Side-chain substitutions in a minibinder against an ACT domain-containing protein

The target is an ACT domain-containing protein from an Acidobacteriota bacterium: MPKTTQLTVSCENCPGTLARIAGILGKAKVNVLAFNASSAGAMGYIQFVVDNVKKAKKALTSEGISCYEELVLHVTLPNVPGALARFARKLAAKDINIGAGYQTTAKGSGRASVVLAVSHLDSAARTR

The starting design is a 93-residue minibinder: SIRALFQKLIDKLKAASEGQVPAALREIVDDFREHPGVTPSSFKLFFGMVKDSGLPQKQLFRLLDAFIRFIQEKPSTDAEADALVDRVLRTRQ

Predicted structure:
């Protein structure tokens, strides 16, 4: 199914913050499949998709880091020029807004992994 | 509007002395409970407004923590709202 859980944490915007949070997850044997880190001024936030949400939440909360879950679209697209644009046009034709997106792709891979926070997630999940 | 709500919440915490912070946070949680626009989709707006608010870093973190906990915990009773505020106040700084 192309739906998955994204976790969001807020954090201080200073050196070492991503390393600390990613280290908490690594110590708990949780693999980060995709992430997006944004910052402005003294504060930042990190959004990530992990291989075990329950373990990730437990590890973060035991270190005093609150997080929230949001269901997002997690799709695999062909790793070729135009694939993202074609998929995005299908969502637009259904009046689905994309509020955030991030992509992970290995060089030489025929597939790209894309995470999209969208309006109307059920409709988006049915889009081919 | 959700932006107007968020500015009101920031102003409440700016006006609070440290001894008043628990009560201000409780009012903020009550306001979250009353407004249907307080969802994951409004997090980036809230984050942007809070980071630009001029609040001390301690209070910036408390507001963001309260929002995140609210989205996750969805307190529906006064006891749950009180517990949420207690957790925000006891979170490592």
């Amino acid at each position: 199914m192309p739906k998955t859980t994204q976790l969001t944490v807020s954090c201080e915007n200073c050196p070492g913050t991503l390393a600390r949070i990613a280290g908490i997850l690594g110590k708990a044997k949780v693999n980060v499949l995709a992430f997006n880190a944004s910052s402005a001024g003294a504060m930042g936030y990190i959004q990530f998709v992990v291989d075990n949400v329950k373990k990730a939440k437990k590890a973060l909360t035991s270190e005093g880091i609150s997080c929230y879950e949001e269901l997002v679209l997690h799709v695999t697209l062909p790793n070729v020029p135009g694939a993202l644009a074609r998929f995005a046009r299908k969502l637009a034709a259904k009046d689905i807004n994309i509020g955030a997106g991030y992509q992970t792709t290995a060089k030489g891979s025929g597939r790209a992994s894309v995470v999209l926070a969208v309006s109307h997630l059920d409709s988006a999940a049915r889009t081919r | 509007s959700i932006r107007a709500l968020f500015q009101k919440l920031i102003d409440k915490l700016k006006a609070a002395s440290e001894g008043q912070v628990p009560a201000a946070l409780r009012e903020i949680v009550d306001d979250f409970r009353e407004h249907p626009g307080v969802t994951p989709s409004s997090f980036k707006l809230f984050f942007g407004m809070v980071k630009d608010s001029g609040l001390p870093q301690k209070q910036l973190f408390r507001l963001l923590d309260a929002f995140i906990r609210f989205i996750q915990e969805k307190p529906s009773t006064d006891a749950e709202a009180d517990a949420l505020v207690d957790r925000v106040l006891r979170t490592r700084q």

The site lies mainly on the target's strands, around Thr8 to Glu12, Ala40 to Tyr45, and Ser66 to Glu70. The binder faces it with helices 3 and 4. All structures and binding effects here are computed estimates that have not been tested by experiment. Each round makes one substitution in the current lead, the best design so far, and is judged against it.

1. Q: What happens when binder lysine 51, in helix 3, is changed to alanine? A: Predicted affinity increases greatly, and this becomes the current lead. Either side chain touches target Ala40, but with alanine, binder Phe47 also reaches target Ser39 and Ala40, while binder Gln57 loses its hydrogen bond to target Glu12. The small methyl group may let the helix settle closer.

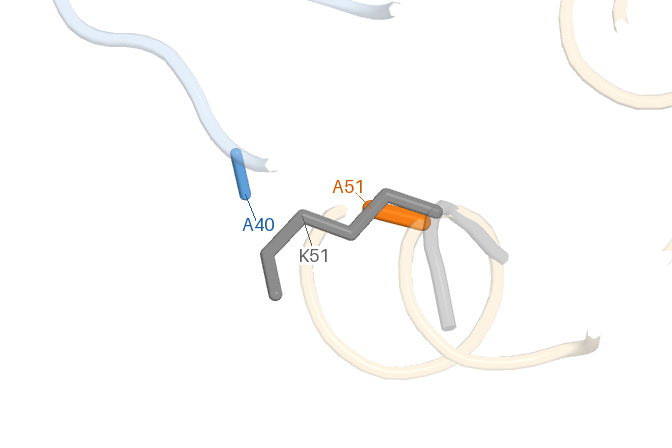
Lysine 51 (gray) to alanine (orange), with target Ala40 in blue. Throughout, dashed lines are the polar contacts of just the one model drawn; the text counts only contacts that most of the models share.

2. Q: How does phenylalanine 61 to leucine, in helix 4, fare? A: It is predicted to bind worse, so phenylalanine stays. Leucine keeps the contact with target Met43 and adds one with Glu12. A broad aromatic ring may suit the methionine better than a branched chain does.

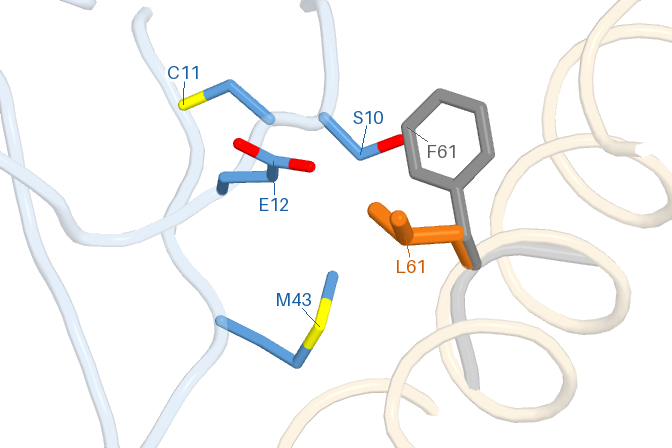
Phenylalanine 61 to leucine, with target Ser10, Cys11, Glu12 and Met43.

3. Q: What does glutamine 57 to lysine do in helix 4? A: It is predicted to boost binding and is carried forward. Glutamine touches target Ala42 and hydrogen-bonds to its backbone, whereas lysine lies against target Glu12 and forms a salt bridge with it. Binder Gln72 also gains hydrogen bonds to target Glu69. These new contacts probably help, though the charge itself need not be responsible.

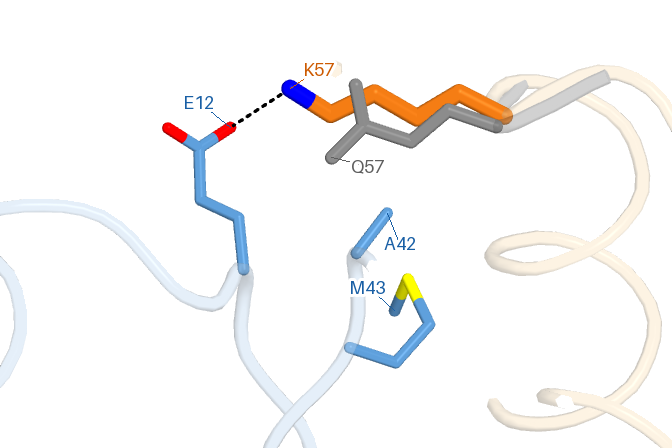
Glutamine 57 to lysine, with target Glu12, Ala42 and Met43.

4. Q: What follows from proline 40 to tryptophan in helix 3? A: Predicted binding is sharply reduced, and proline remains. Proline rests on target Tyr68 and Glu70; tryptophan touches Thr8 and Tyr68 and hydrogen-bonds to Glu70. However, binder Phe43 loses target Thr8 and Tyr68, and binder Ile68 loses target Val9, suggesting that the bulky indole displaces useful packing.

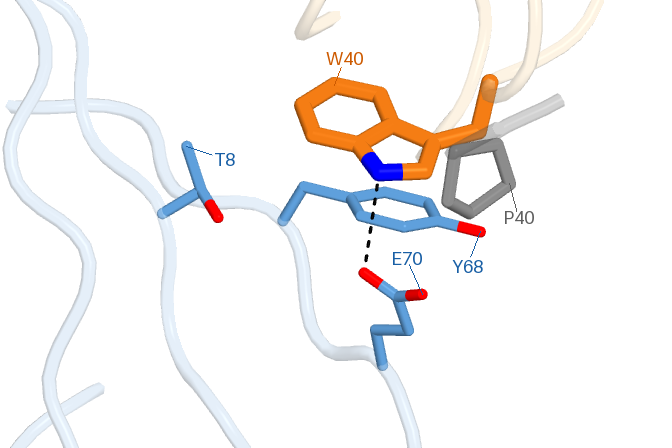
Proline 40 to tryptophan, with target Thr8, Tyr68 and Glu70.

5. Q: How does isoleucine 68 to tryptophan, in helix 4, compare? A: The variant is predicted to bind far worse and is set aside. Isoleucine fits against target Val9, Ser10, Ser66, Cys67 and Tyr68, while tryptophan meets Thr8 and Tyr68. New contacts form elsewhere, but binder Pro40 and Phe43 part from target Tyr68. The ring is probably too large for this space.

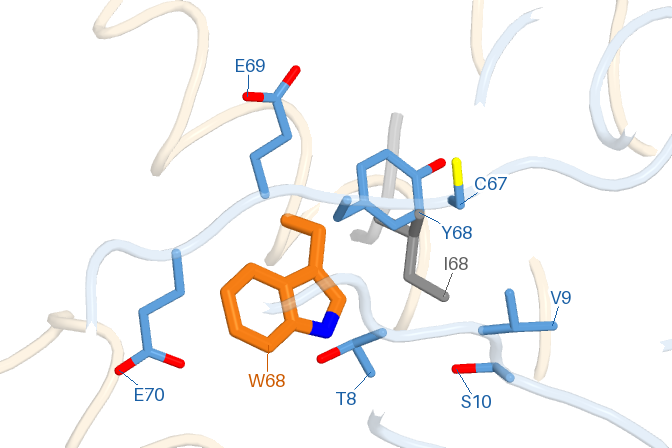
Isoleucine 68 to tryptophan, with target Thr8 to Ser10 and Cys67 to Glu70.

6. Q: What is the effect of arginine 69 to leucine in helix 4? A: Predicted binding is improved, and leucine joins the current lead. Each residue contacts target Ser66, and binder Asp65 loses its hydrogen bond to that serine. Leucine is uncharged and suits helices, but the contacts do not explain the gain.

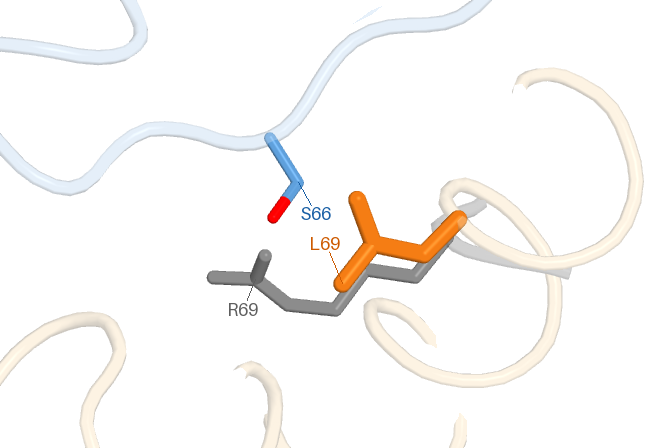
Arginine 69 to leucine, with target Ser66.

7. Q: What comes of aspartate 65 to histidine in helix 4? A: Predicted affinity decreases, so aspartate is kept. Aspartate only grazes target Ser10 and Ser66. Histidine hydrogen-bonds to Ser66, but binder Gln72 loses its bond to the side chain of target Glu69, which may be a poor exchange.

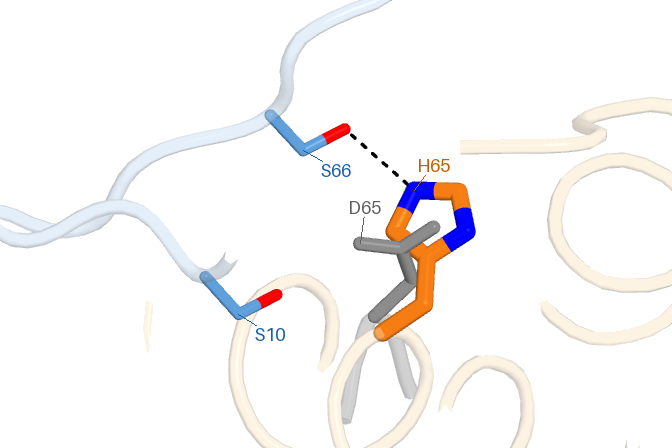
Aspartate 65 to histidine, with target Ser10 and Ser66.

8. Q: How does leucine 60 to tryptophan, in helix 4, fare? A: Predicted binding is essentially unchanged, and the current lead stands. Leucine touches target Met43, and tryptophan additionally reaches Cys11, Glu12 and Ala42. Binder Val50 and Ala51 gain contact with target Met43, but binder Phe61 loses it and Ala51 leaves target Ala40. The gains and losses plausibly cancel.

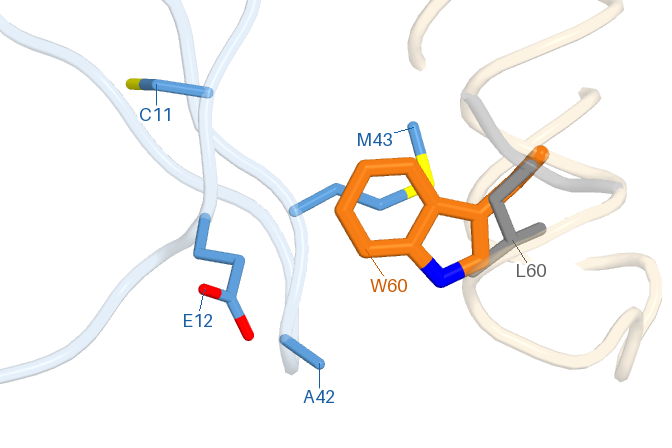
Leucine 60 to tryptophan, with target Cys11, Glu12, Ala42 and Met43.

9. Q: What does leucine 64 to tyrosine do in helix 4? A: It is predicted to diminish binding and is not kept. Either residue sits against target Ser10 and Met43. Binder Thr91 gains contact with target Gly64, while binder Ile68 loses target Ser10. The longer, more polar tyrosine may crowd a spot that leucine already fills.

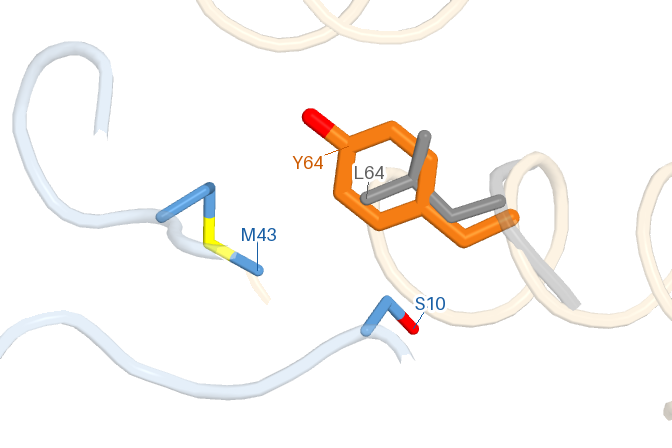
Leucine 64 to tyrosine, with target Ser10 and Met43.

10. Q: What happens with isoleucine 68 to alanine in helix 4? A: Predicted affinity stays about level, and isoleucine is retained. Alanine gives up isoleucine's broad packing and merely brushes target Ser66, Cys67 and Tyr68. Binder Asp65 now touches target Ser66, while binder Gln72 slips off target Tyr68. Taken with round 5, this suggests that avoiding excess bulk matters more here than filling the space.

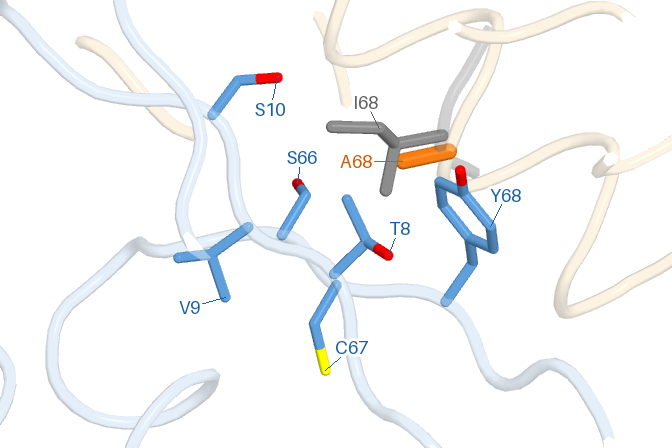
Isoleucine 68 to alanine, with target Thr8 to Ser10 and Ser66 to Tyr68.

11. Q: How does glutamine 72 to lysine, in helix 4, compare? A: Predicted affinity decreases steeply, so glutamine stays. Glutamine lies on target Tyr68 and hydrogen-bonds to the backbone and side chain of Glu69. Lysine makes only glancing contact with target Thr61, Cys67 and Tyr68. An amide can both donate and accept hydrogen bonds, a role lysine probably cannot fill.

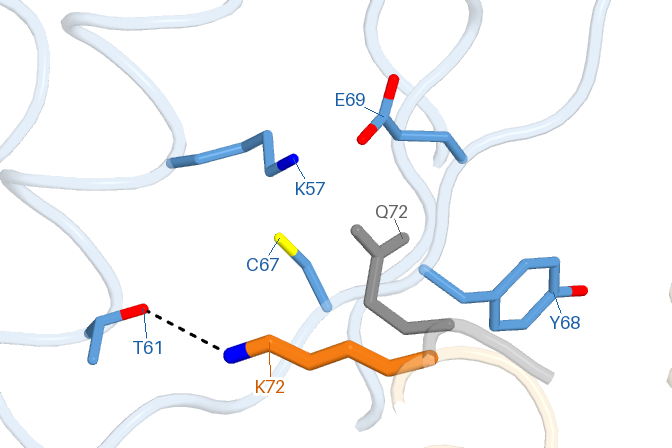
Glutamine 72 to lysine, with target Lys57, Thr61, Cys67, Tyr68 and Glu69.

12. Q: What follows from phenylalanine 47 to arginine in helix 3? A: This design is predicted to bind much worse and is dropped. Phenylalanine covers target Ala40, Met43, Gly44 and Tyr45. The arginine variant cannot be placed reliably, so its contacts are unknown, but a charge likely suits this largely nonpolar patch poorly.

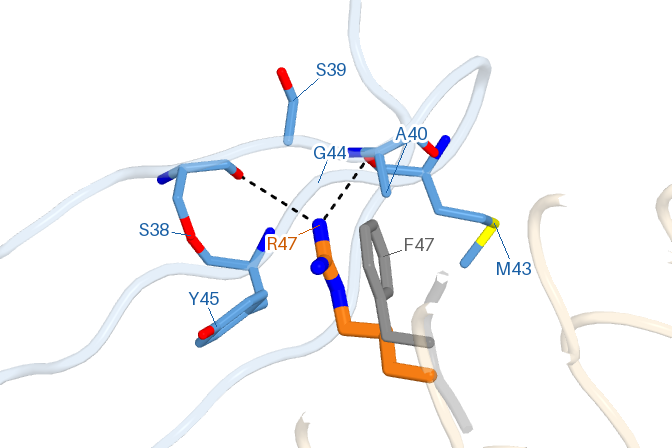
Phenylalanine 47 to arginine, with target Ser38 to Ala40 and Met43 to Tyr45.

13. Q: What is the effect of binder lysine 57 to leucine in helix 4? A: Predicted binding is about the same, and lysine remains. Leucine still leans on target Glu12 without the salt bridge, and binder Gln72 adds packing against target Glu69. Contact with Glu12 may therefore matter more than pairing with its charge.

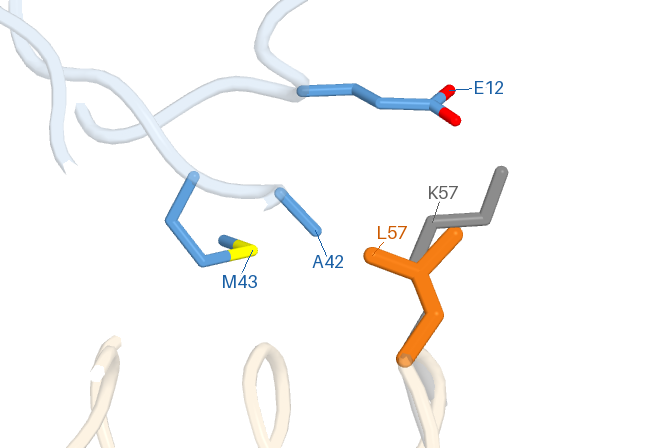
Lysine 57 to leucine, with target Glu12, Ala42 and Met43.

14. Q: What comes of glutamine 72 to arginine in helix 4? A: It is predicted to diminish binding greatly, leaving the current lead in place. Arginine keeps contact with target Tyr68 but hydrogen-bonds to Thr61 instead of Glu69. As with lysine, losing the bonds to target Glu69 is the likely cost.

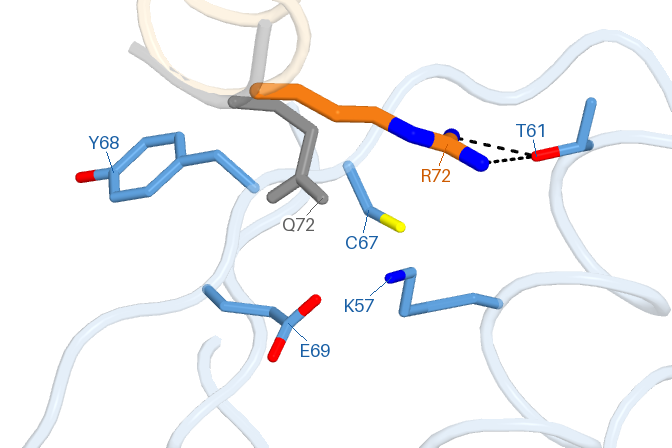
Glutamine 72 to arginine, with target Lys57, Thr61, Cys67, Tyr68 and Glu69.

15. Q: How does isoleucine 71 to arginine, in helix 4, fare? A: Predicted binding is reduced, so isoleucine stays. Both residues touch target Tyr68, but with arginine, binder Phe43 loses that tyrosine and binder Lys44 loses target Tyr45. The larger side chain may disturb how its neighbors sit.

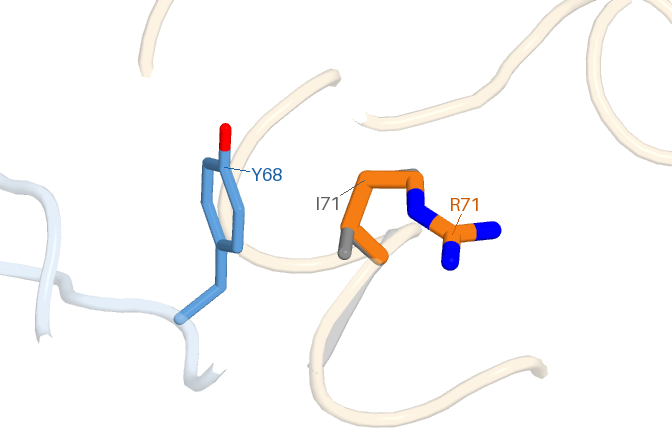
Isoleucine 71 to arginine, with target Tyr68.

16. Q: What does arginine 92 to threonine do in the binder's terminal loop? A: Predicted affinity shows little change, and arginine is kept. Arginine hydrogen-bonds to the backbone and side chain of target Ser10, whereas threonine has no consistent partner. Bonds from a potentially mobile chain end may be worth little.

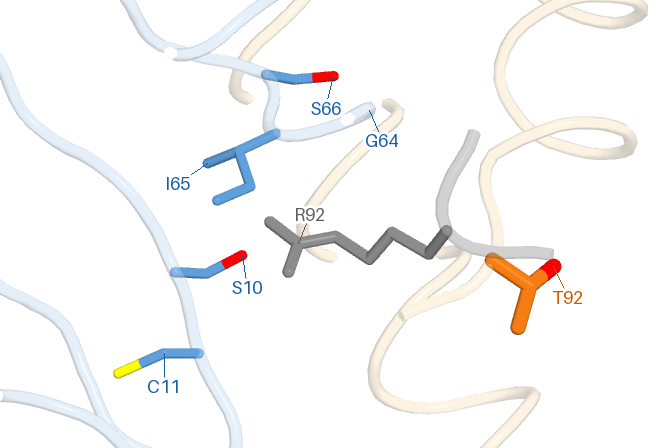
Arginine 92 to threonine, with target Ser10, Cys11 and Gly64 to Ser66.

17. Q: What happens with isoleucine 71 to tryptophan in helix 4? A: Predicted affinity decreases greatly, and the substitution is discarded. Tryptophan preserves the contact with target Tyr68, which gains a hydrogen bond to the backbone of binder Pro40 and packing from binder Phe67. Binder Gln72, however, shifts to target Ser66, abandoning Tyr68 and its bonds to Glu69. Extra bulk again seems to dislodge a neighbor.

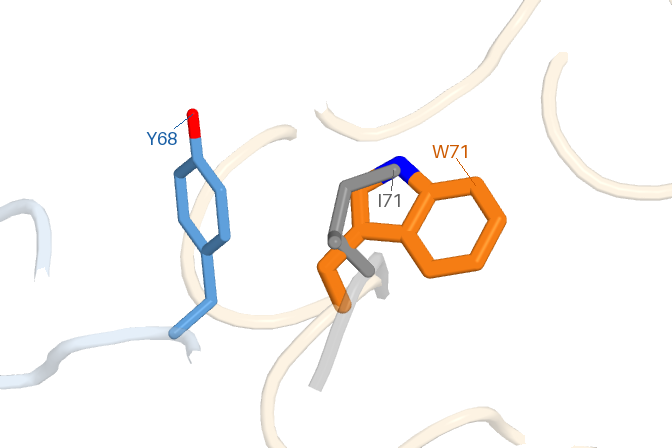
Isoleucine 71 to tryptophan, with target Tyr68.

18. Q: How does phenylalanine 47 to lysine, in helix 3, compare? A: It is predicted to bind far worse, so phenylalanine remains. The ring that covers target Ala40, Met43, Gly44 and Tyr45 is gone, and no dependable bound arrangement emerges. As with arginine, a flexible charged chain seems a poor substitute for a flat hydrophobic face.

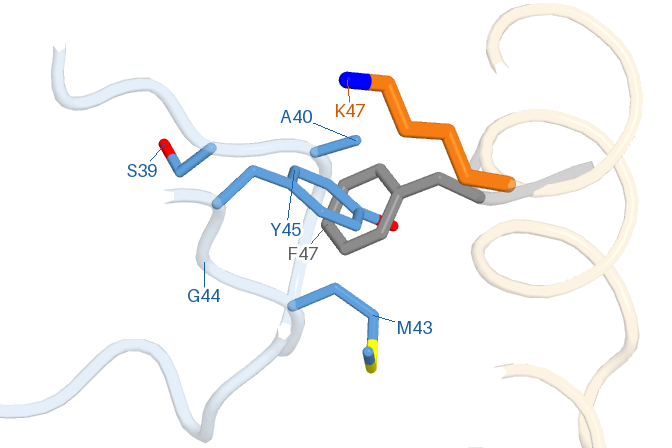
Phenylalanine 47 to lysine, with target Ser39, Ala40 and Met43 to Tyr45.

The best design overall is the lead from round 6, which combines lysine 51 to alanine, glutamine 57 to lysine and arginine 69 to leucine. It is predicted to bind far better than the start, and its interface is modeled with confidence.

Its sequence is: SIRALFQKLIDKLKAASEGQVPAALREIVDDFREHPGVTPSSFKLFFGMVADSGLPKKQLFRLLDAFILFIQEKPSTDAEADALVDRVLRTRQ

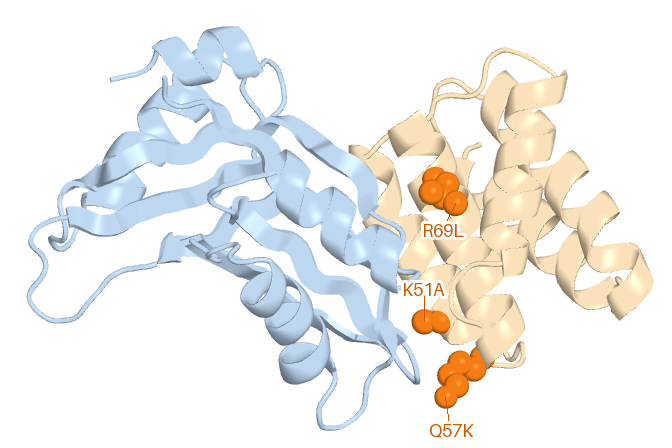
The final complex, with the target pale blue, the binder pale orange and the side chains that differ from the start as orange spheres.

What does this target want from a binder? The predictions favor an aromatic Phe47 over the target patch from Ala40 to Tyr45, a small Ala51 beside it, and the amide of Gln72 hydrogen-bonded to target Glu69. Around target Met43, they prefer binder Phe61 to leucine and Leu64 to tyrosine. Binder position 57 does about equally well with lysine or leucine against target Glu12, and position 69 does better with leucine than arginine. Tryptophan at binder position 60, alanine at 68 and threonine at 92 are tolerated without clear benefit.

The predictions disfavor positively charged side chains at binder positions 47, 51, 71 and 72, tryptophan at 40, 68 and 71 around target Tyr68, and histidine at 65. In general, they favor preserving the existing packing and the bonds to target Glu69 over adding contacts that displace them.